Student: One loop leucine stands out at this site, with four binder side chains gathered around it. The target is 2,5-diamino-6-ribosylamino-4(3H)-pyrimidinone 5'-phosphate reductase from Methanomethylovorans, and the binder is a nanobody, numbered sequentially along its chain.

Target: MEGIKVRMHNAISLDGSILHFEPDLRQFYQLSAVFNADMVLVGSNTAKTGIEMFYPAIPKEESADFIKPLDKSQHCLPWIIPDSKGILKDVLHVLRRYEHCRDIIVLLTEKTPVSYIKYLEEREYDHHVVGHDHVDLRKALELVSQRYGARTIVTDAGATLNCQLLEQRLVDEISLLVSPVIVGDISVNLFTKLHSPKGGLKLELVKQEVLENDCIWLLYRVRYEQ

Starting design: EVQLVESGGRLVRTGGSLRLSCAASGFTFSSFTMGWFRQAPGKEREVVAAINGKGDVTWHADSVKGRFTISRDNAKNTVYLQMNSLKPEDTAVYYCAARASSRRLKLDEIYWGQGTQVTVSS

Co-folded model of the target and the binder:
């Protein structure tokens, strides 16, 4: 991967869950801002869950939602979202309006429904076909670097996207905000979908810090074998 | 090279009308989202109207809705702002702005014209 750095950034419970506890969002975003990323790689299920948690009724689209934003602040980052199946159809305007989202670039495949492509075109969303049956994450990162000049990407994703990135050796660093909570048997582990090599995927500690509210921040570099 | 040149700004009376034009020099004008911004003395620049690349969807700020109309002519590479029922508070430098989605550079940039002065007298 030429010149692009990818950092996973997740809030987890002490026992590794990404769900069923209340994360410290203020400290989460403060840590993310220090990373100084160019773009956010957002999982489609993560985005859908965020909408459902904060919007019990989806607001209707207005004329402005069909026009590429001209007045968005440069303090927020563009989001890259793999969504080949179109699960975010009819709700992307909620994300595009969000104060921390500058605009959205959607990654598609050759199998993406024509109706979703039409939906994106009508609303002036940047979109790119990268892959056949699944989004080709390596080619997607190369495209974003070349097309948009991205050099540093932070992920905001759950187990599926992050584990795919790890398995393809596309993650350079893992940033974890650990909350002082044990979720237990209903835990949804961040790494549950990782098919790792024998002995597990090795990490090197780069930094650690005790934060407010008994949270711990851990930053690891990923050490891929051979 | 994208270049935007505004014209049509002048002194007009309250209640009057004025049409601003912005001529674009670019290869694929219809791929650009276009807008009009204004900046009054001592105030921040604000967007007053926007139009999609195809020209069939428009948006106007509440402060000008019903009085200003953005339009574009893709054959002439020109975007317009028809300004009716002008008020002294509409006095500002008006800027044409353009944004495209397809770039090899870091992010889409907004291209700006040099601006055209509109003054509305009492």
């Amino acid at each position: 991967m030429e010149g692009i750095k990818v950092r996973m950034h997740n809030a987890i419970s002490l026992d590794g869950s990404i769900l069923h506890f209340e994360p410290d969002l203020r400290q989460f975003y403060q840590l993310s801002a220090v990373f100084n990323a160019d773009m956010v790689l957002v999982g489609s299920n993560t985005a859908k869950t965020g909408i459902e948690m904060f919007y019990p009724a989806i607001p209707k689209e207005e004329s402005a939602d069909f026009i590429k934003p001209l007045d968005k602040s440069q303090h927020c980052l563009p989001w890259i979202i793999p969504d080949s199946k179109g699960i975010l159809k009819d709700v992307l305007h909620v994300l595009r309006r969000y104060e921390h989202c500058r605009d959205i670039i959607v990654l598609l495949t050759e199998k993406t429904p024509v109706s979703y492509i039409k939906y994106l075109e009508e609303r002036e969303y940047d979109h790119h076909v990268v892959g056949h049956d699944h989004v080709d994450l390596r080619k997607a990162l190369e495209l974003v670097s070349q097309r948009y000049g991205a050099r540093t990407i932070v992920t905001d994703a759950g187990a599926t996207l992050n584990c795919q990135l790890l398995e393809q050796r596309l993650v350079d660093e893992i940033s974890l905000l650990v909350s002082p909570v044990i979720v237990g048997d209903i835990s949804v582990n961040l790494f549950t979908k990782l098919h790792s090599p024998k002995g597990g995927l090795k990490l090197e500690l780069v930094k650690q810090e005790v934060l407010e509210n008994d949270c711990i921040w851990l930053l690891y570099r990923v050490r891929y074998e051979q | 090279e994208v270049q935007l040149v505004e014209s049509g700004g002048r002194l007009v009376r309250t209640g009057g009308s004025l049409r601003l034009s912005c001529a674009a020099s670019g290869f694929t004008f219809s791929s650009f989202t276009m807008g009009w911004f204004r900046q009054a003395p001592g105030k921040e620049r604000e967007v007053v109207a926007a139009i999609n690349g195809k020209g069939d969807v428009t948006w106007h700020a509440d402060s000008v809705k019903g009085r200003f109309t953005i339009s574009r002519d893709n054959a002439k590479n020109t975007v317009y702002l028809q300004m009716n029922s002008l008020k002294p508070e509409d006095t500002a430098v008006y800027y044409c702005a353009a944004r495209a989605s397809s770039r090899r550079l870091k992010l889409d940039e907004i291209y700006w014209g040099q601006g055209t002065q509109v003054t509305v007298s009492s």

Tutor: That is target Leu70, which meets binder Thr33, Phe37, Arg99 and Ile110. The structures and outcomes we discuss are computed predictions, plausible but untested by experiment. Each step is compared with the template, the best design so far.

Student: Does the variant with binder Ala50 to Val and Thr58 to Asn bind less well than the start?

Tutor: Yes, it is predicted to bind far less well. In CDR2, Ala50 rests against target Ile67, while Thr58 only grazes target Ser63 and Ile67. The variant has no reliable pose. Valine may crowd a snug contact, but either mutation could be responsible, and neither is kept.

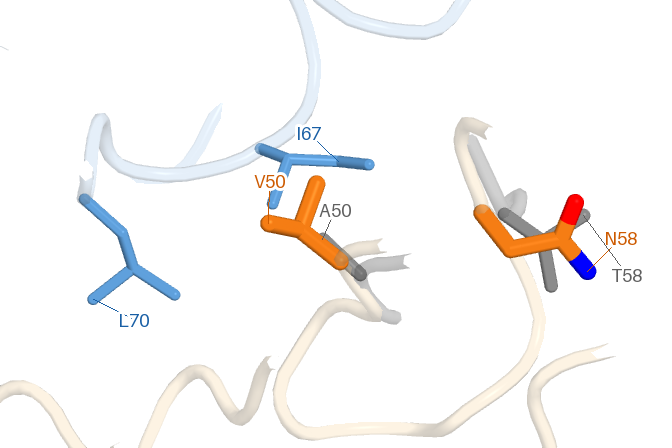
Ala50 to Val and Thr58 to Asn near target Ile67 and Leu70, with old side chains gray, new ones orange and target residues blue. Dashes in these pictures mark polar contacts in a single prediction; a bond that most other predictions lack is treated as absent in the text.

Student: Tell me plainly whether Ala50 to Ile, Trp59 to Tyr and Leu105 to Phe together help or harm binding.

Tutor: They harm predicted binding severely, so the template stays. Ala50 and Trp59 lie against target Ile67 and Ala64 respectively, and CDR3 Leu105 brushes target Arg147 and Tyr148. No convincing complex emerges. Bulk at position 50 is again a suspect, though it is not isolated.

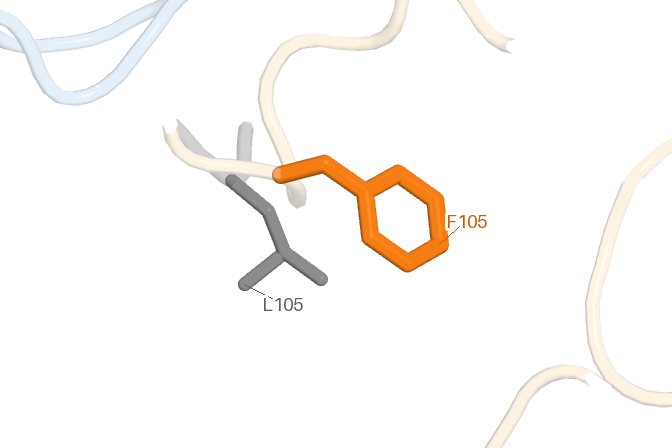
Leu105 to Phe, with no target residue near enough to draw.

Student: Does Arg103 to Gln cost us anything?

Tutor: No, modelled binding holds. Both side chains at this CDR3 position just reach target Arg147, which suggests that the positive charge matters little here. With no gain, the template keeps arginine.

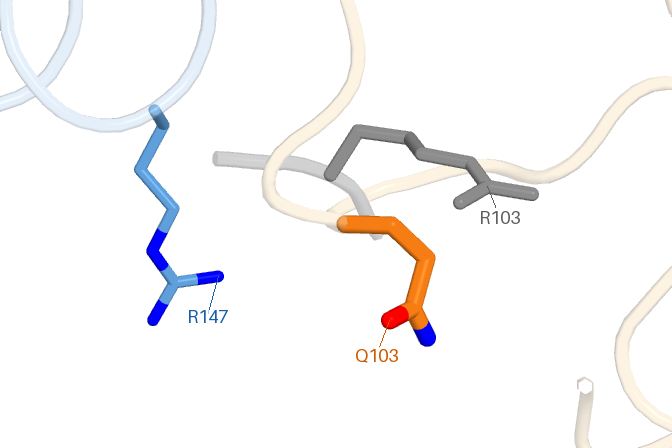
Arg103 to Gln beside target Arg147.

Student: Does Arg104 to Trp enhance affinity over the template?

Tutor: No, predicted affinity is comparable. This CDR3 arginine has no lasting contact, and tryptophan only skims target Arg147. A large ring presumably earns little unless it is buried. The mutation is not kept.

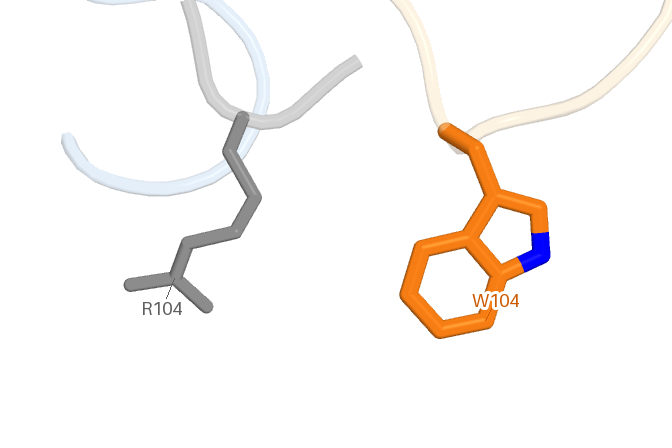
Arg104 to Trp, with the old binder laid onto the new pose and no target residue close enough to draw.

Student: What is the expected outcome of Trp59 to Phe?

Tutor: Binding is likely impaired, so tryptophan stays. Both rings sit against Ala64 in a target helix, while the contact with target Asp71 passes from binder Val47 to Phe37, both in the framework. The larger indole may cover the helix better, though the contacts do not clearly explain the loss.

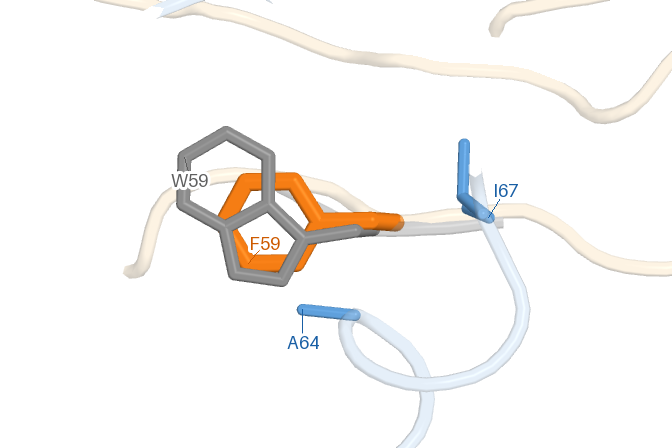
Trp59 to Phe beside target Ala64 and Ile67.

Student: Does Lys106 to Phe favor or disfavor binding?

Tutor: It strongly disfavors predicted binding and is dropped. Lys106, in CDR3, makes backbone-to-backbone hydrogen bonds with target Tyr148 and Gly149, and the variant cannot be placed with confidence. Phenylalanine has the same backbone groups, so perhaps its rigid ring fits poorly or reshapes the loop.

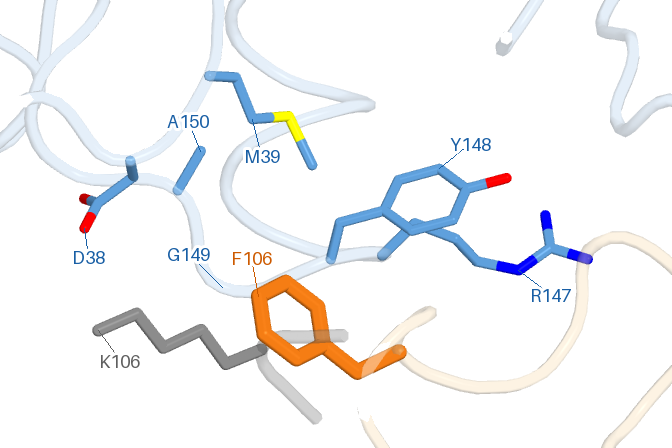
Lys106 to Phe, laid onto the earlier pose, near target Met39, Arg147, Tyr148 and Gly149.

Student: Does the variant with Arg103 to Phe and Arg104 to His bind less well than the template?

Tutor: Yes, less well in the prediction, and neither mutation is kept. Where Arg103 hardly reached target Arg147, Phe103 settles against target Met39, Pro78 and Tyr148. His104 gains a faint touch on target Arg147 and Tyr148, while binder Val57 loses target Ser63. The new packing may shift the binder at a cost elsewhere, so added contacts do not guarantee improvement.

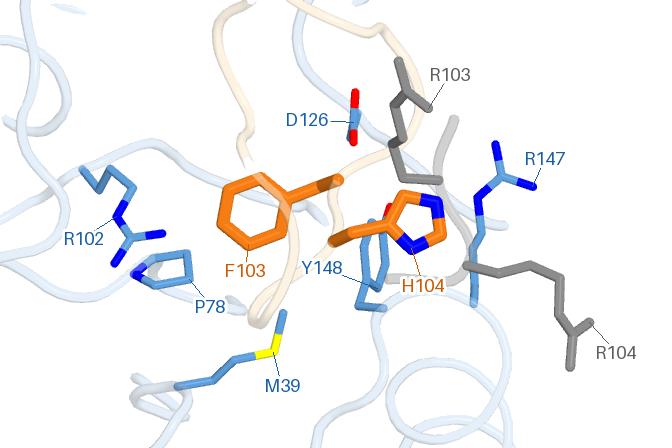
Arg103 to Phe and Arg104 to His, with the old binder laid onto the new pose, near target Met39, Pro78, Arg147 and Tyr148.

Student: Does Thr33 to Glu help or harm?

Tutor: It harms computed binding greatly, and threonine stays. Thr33, in CDR1, nestles against target Lys68 and Leu70 and hydrogen-bonds to target Glu124. The variant has no dependable pose. Glutamate is longer, lacks the hydroxyl donor and probably repels Glu124.

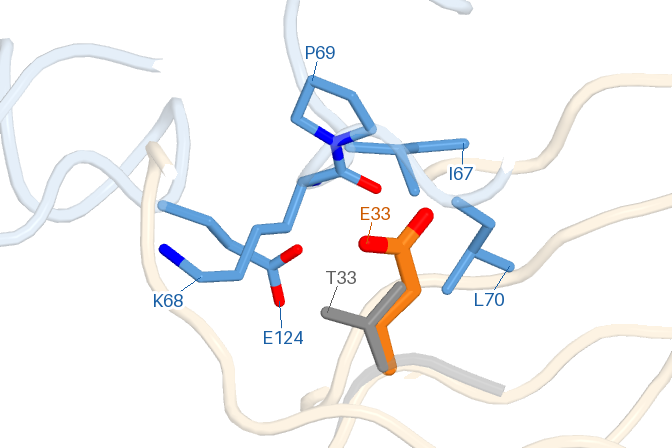
Thr33 to Glu, laid onto the earlier pose, near target Lys68, Leu70 and Glu124.

Student: Do Thr33 to Arg, Ser101 to Asn and Ser102 to Leu cost us anything?

Tutor: Yes, much predicted binding is lost, and the template stands. The CDR3 serines make only glancing contacts, Ser101 with target Lys68, Asp126 and Tyr148, and Ser102 with target Arg147. No trustworthy pose remains. Arginine complements the charge of target Glu124 but may be too big for threonine's place, although the other mutations could share the blame.

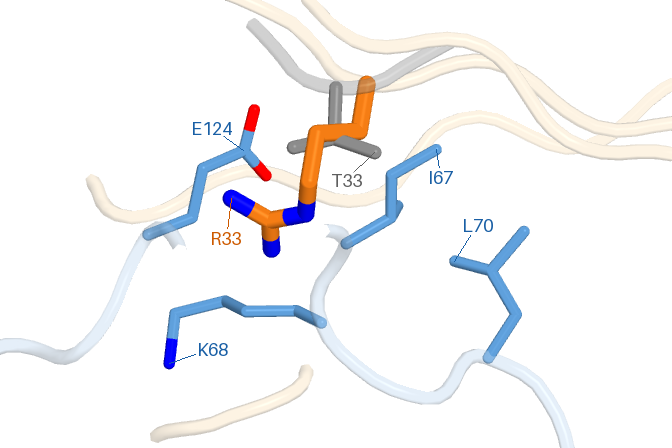
Thr33 to Arg near target Ile67, Lys68, Leu70 and Glu124.

Student: Do Trp59 to Ile, Lys106 to Val and Leu107 to Trp enhance affinity?

Tutor: No, expected affinity is sharply diminished, and all are discarded. The original residues supply the ring on target Ala64, the backbone bonds to target Tyr148 and Gly149, and packing against Tyr148. The variant's placement is uncertain. Positions 59 and 106 each fared poorly when mutated alone, so we cannot single out Trp107.

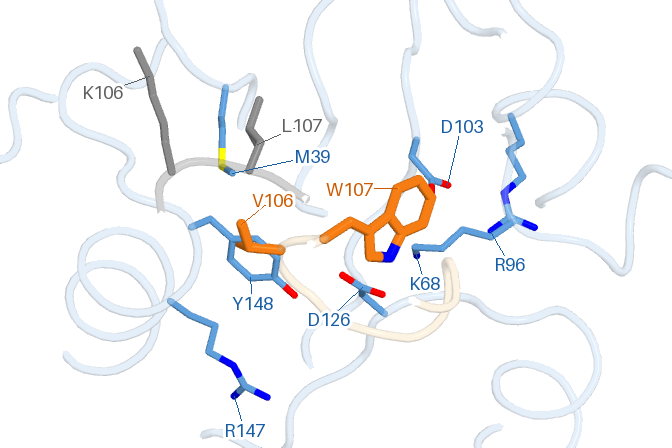
Leu107 to Trp and Lys106 to Val, laid onto the earlier pose, near target Lys68, Asp126, Arg147 and Tyr148.

Student: What should we expect from Gly53 to Arg?

Tutor: Binding is likely improved, and this becomes the template. Gly53, in CDR2, offers target Glu124 only a backbone hydrogen bond. Arginine keeps that bond, lies against the glutamate and forms a salt bridge with it, which plausibly explains the gain. Elsewhere, binder Phe37 picks up target Asp71 and binder Asp108 meets target Arg102, while binder Arg99 loses its salt bridge to target Asp103.

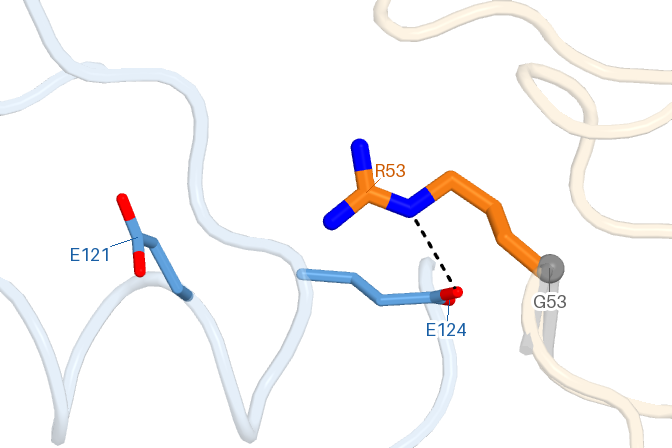
Gly53 to Arg beside target Glu121 and Glu124.

Student: Do Arg103 to Glu, Arg104 to Tyr and Leu107 to Arg favor or disfavor binding?

Tutor: They favor modelled binding, and all join the template. With Arg53 present, binder Arg103 hydrogen-bonds to the backbone of target His127 and contacts target His128 and Arg147, putting two positive charges close together. Glu103 still lies against Arg147, so relief of repulsion is a possible reason. Tyr104, like the arginine before it, has no steady partner. Arg107 only grazes target Arg147 and Tyr148, where leucine packed against Tyr148, and binder Asp108 loses a salt bridge to target Arg102. No single mutation can take the credit.

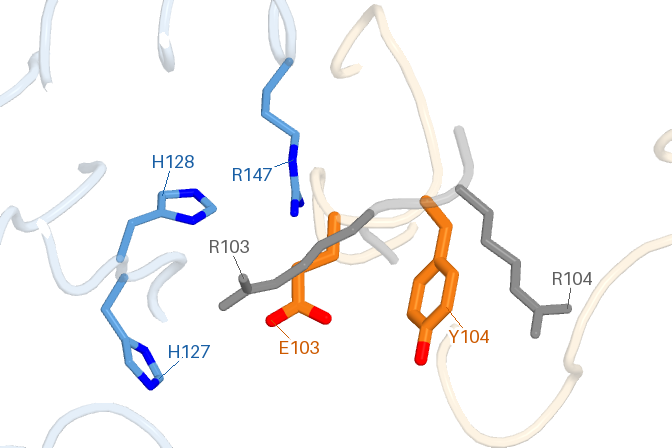
Arg103 to Glu and Arg104 to Tyr near target His127, His128 and Arg147.

Student: Does the variant with Thr33 to Leu, Arg53 to Tyr and Arg99 to Tyr bind less well?

Tutor: Yes, far less well by prediction, so the template is unchanged. Thr33 and Arg53 both engage target Glu124, while CDR3 Arg99 lies along target Lys68 and Leu70 and hydrogen-bonds to the backbone of target Pro69. No credible pose is found. Removing a hydroxyl and two positive charges probably dismantles this polar network, though the effects cannot be separated.

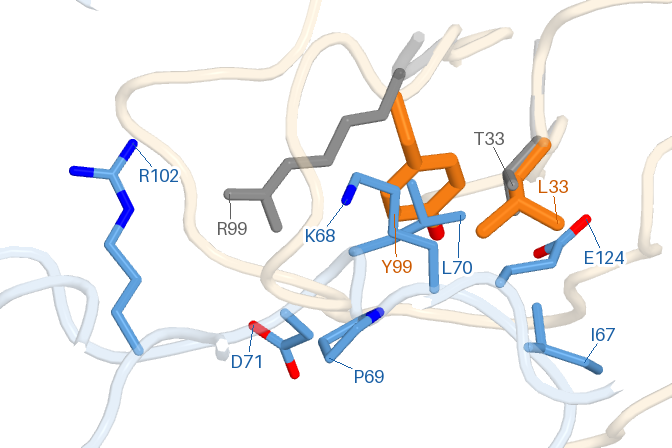
Thr33 to Leu and Arg99 to Tyr, laid onto the earlier pose, near target Lys68, Pro69, Leu70 and Glu124.

Student: Do Ala100 to Gly and Ser101 to Tyr help or harm?

Tutor: They help predicted binding, and both are kept. In this template, Ser101 scarcely reaches target Asp126. Tyr101 rests against target Arg147 and Tyr148 and hydrogen-bonds to the backbone of Arg147. Gly100 gives up alanine's faint contact with target Lys68. Binder Asp108 gains a salt bridge to Lys68, while binder Phe37 and Ile110 lose target Asp71 and Leu70 respectively. Glycine may let CDR3 flex to seat the ring, but the gain belongs to the pair.

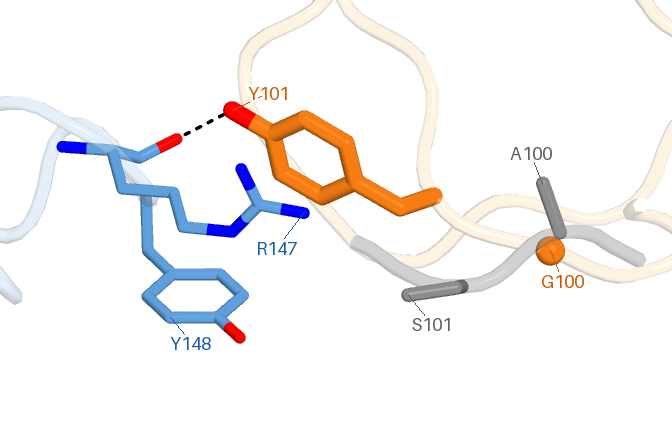
Ser101 to Tyr and Ala100 to Gly, with the old binder laid onto the new pose, beside target Arg147 and Tyr148.

Student: Which design is best overall?

Tutor: This one, which carries Arg53, Gly100, Tyr101, Glu103, Tyr104 and Arg107. It is predicted to bind far better than the start, with a confidently modelled interface.

Final design: EVQLVESGGRLVRTGGSLRLSCAASGFTFSSFTMGWFRQAPGKEREVVAAINRKGDVTWHADSVKGRFTISRDNAKNTVYLQMNSLKPEDTAVYYCAARGYSEYLKRDEIYWGQGTQVTVSS

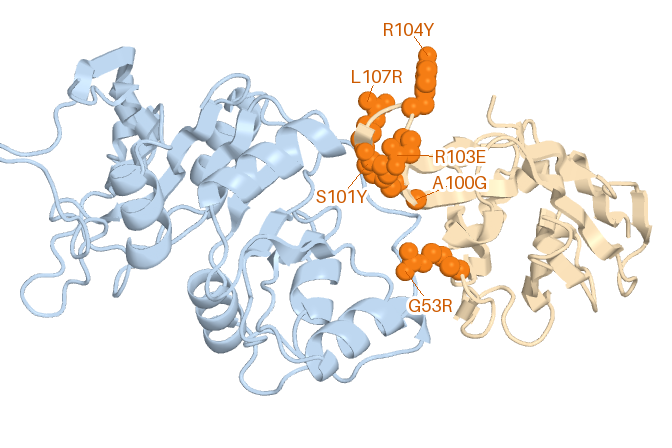
The whole final complex, with the target pale blue, the binder pale orange and side chains that differ from the start as orange spheres.

Student: What does this target want from a binder?

Tutor: The predictions favor close packing along target Ala64 to Asp71, supplied by binder Thr33, Phe37, Val47, Ala50, Val57, Trp59 and Arg99. Around target Glu124, they favor a small hydroxyl side chain at binder position 33 and arginine at 53, alongside Asn52. In CDR3, they favor tyrosine at 101, paired with glycine at 100, against target Arg147 and Tyr148, with binder Asp108 meeting target Lys68. Binder positions 103 and 104 are more tolerant, though not of every combination.

They argue against glutamate at binder position 33 and phenylalanine at 59 or 106. Less certainly, because those mutations came in groups, they also discourage bulk at 33 or 50 and replacing Arg99.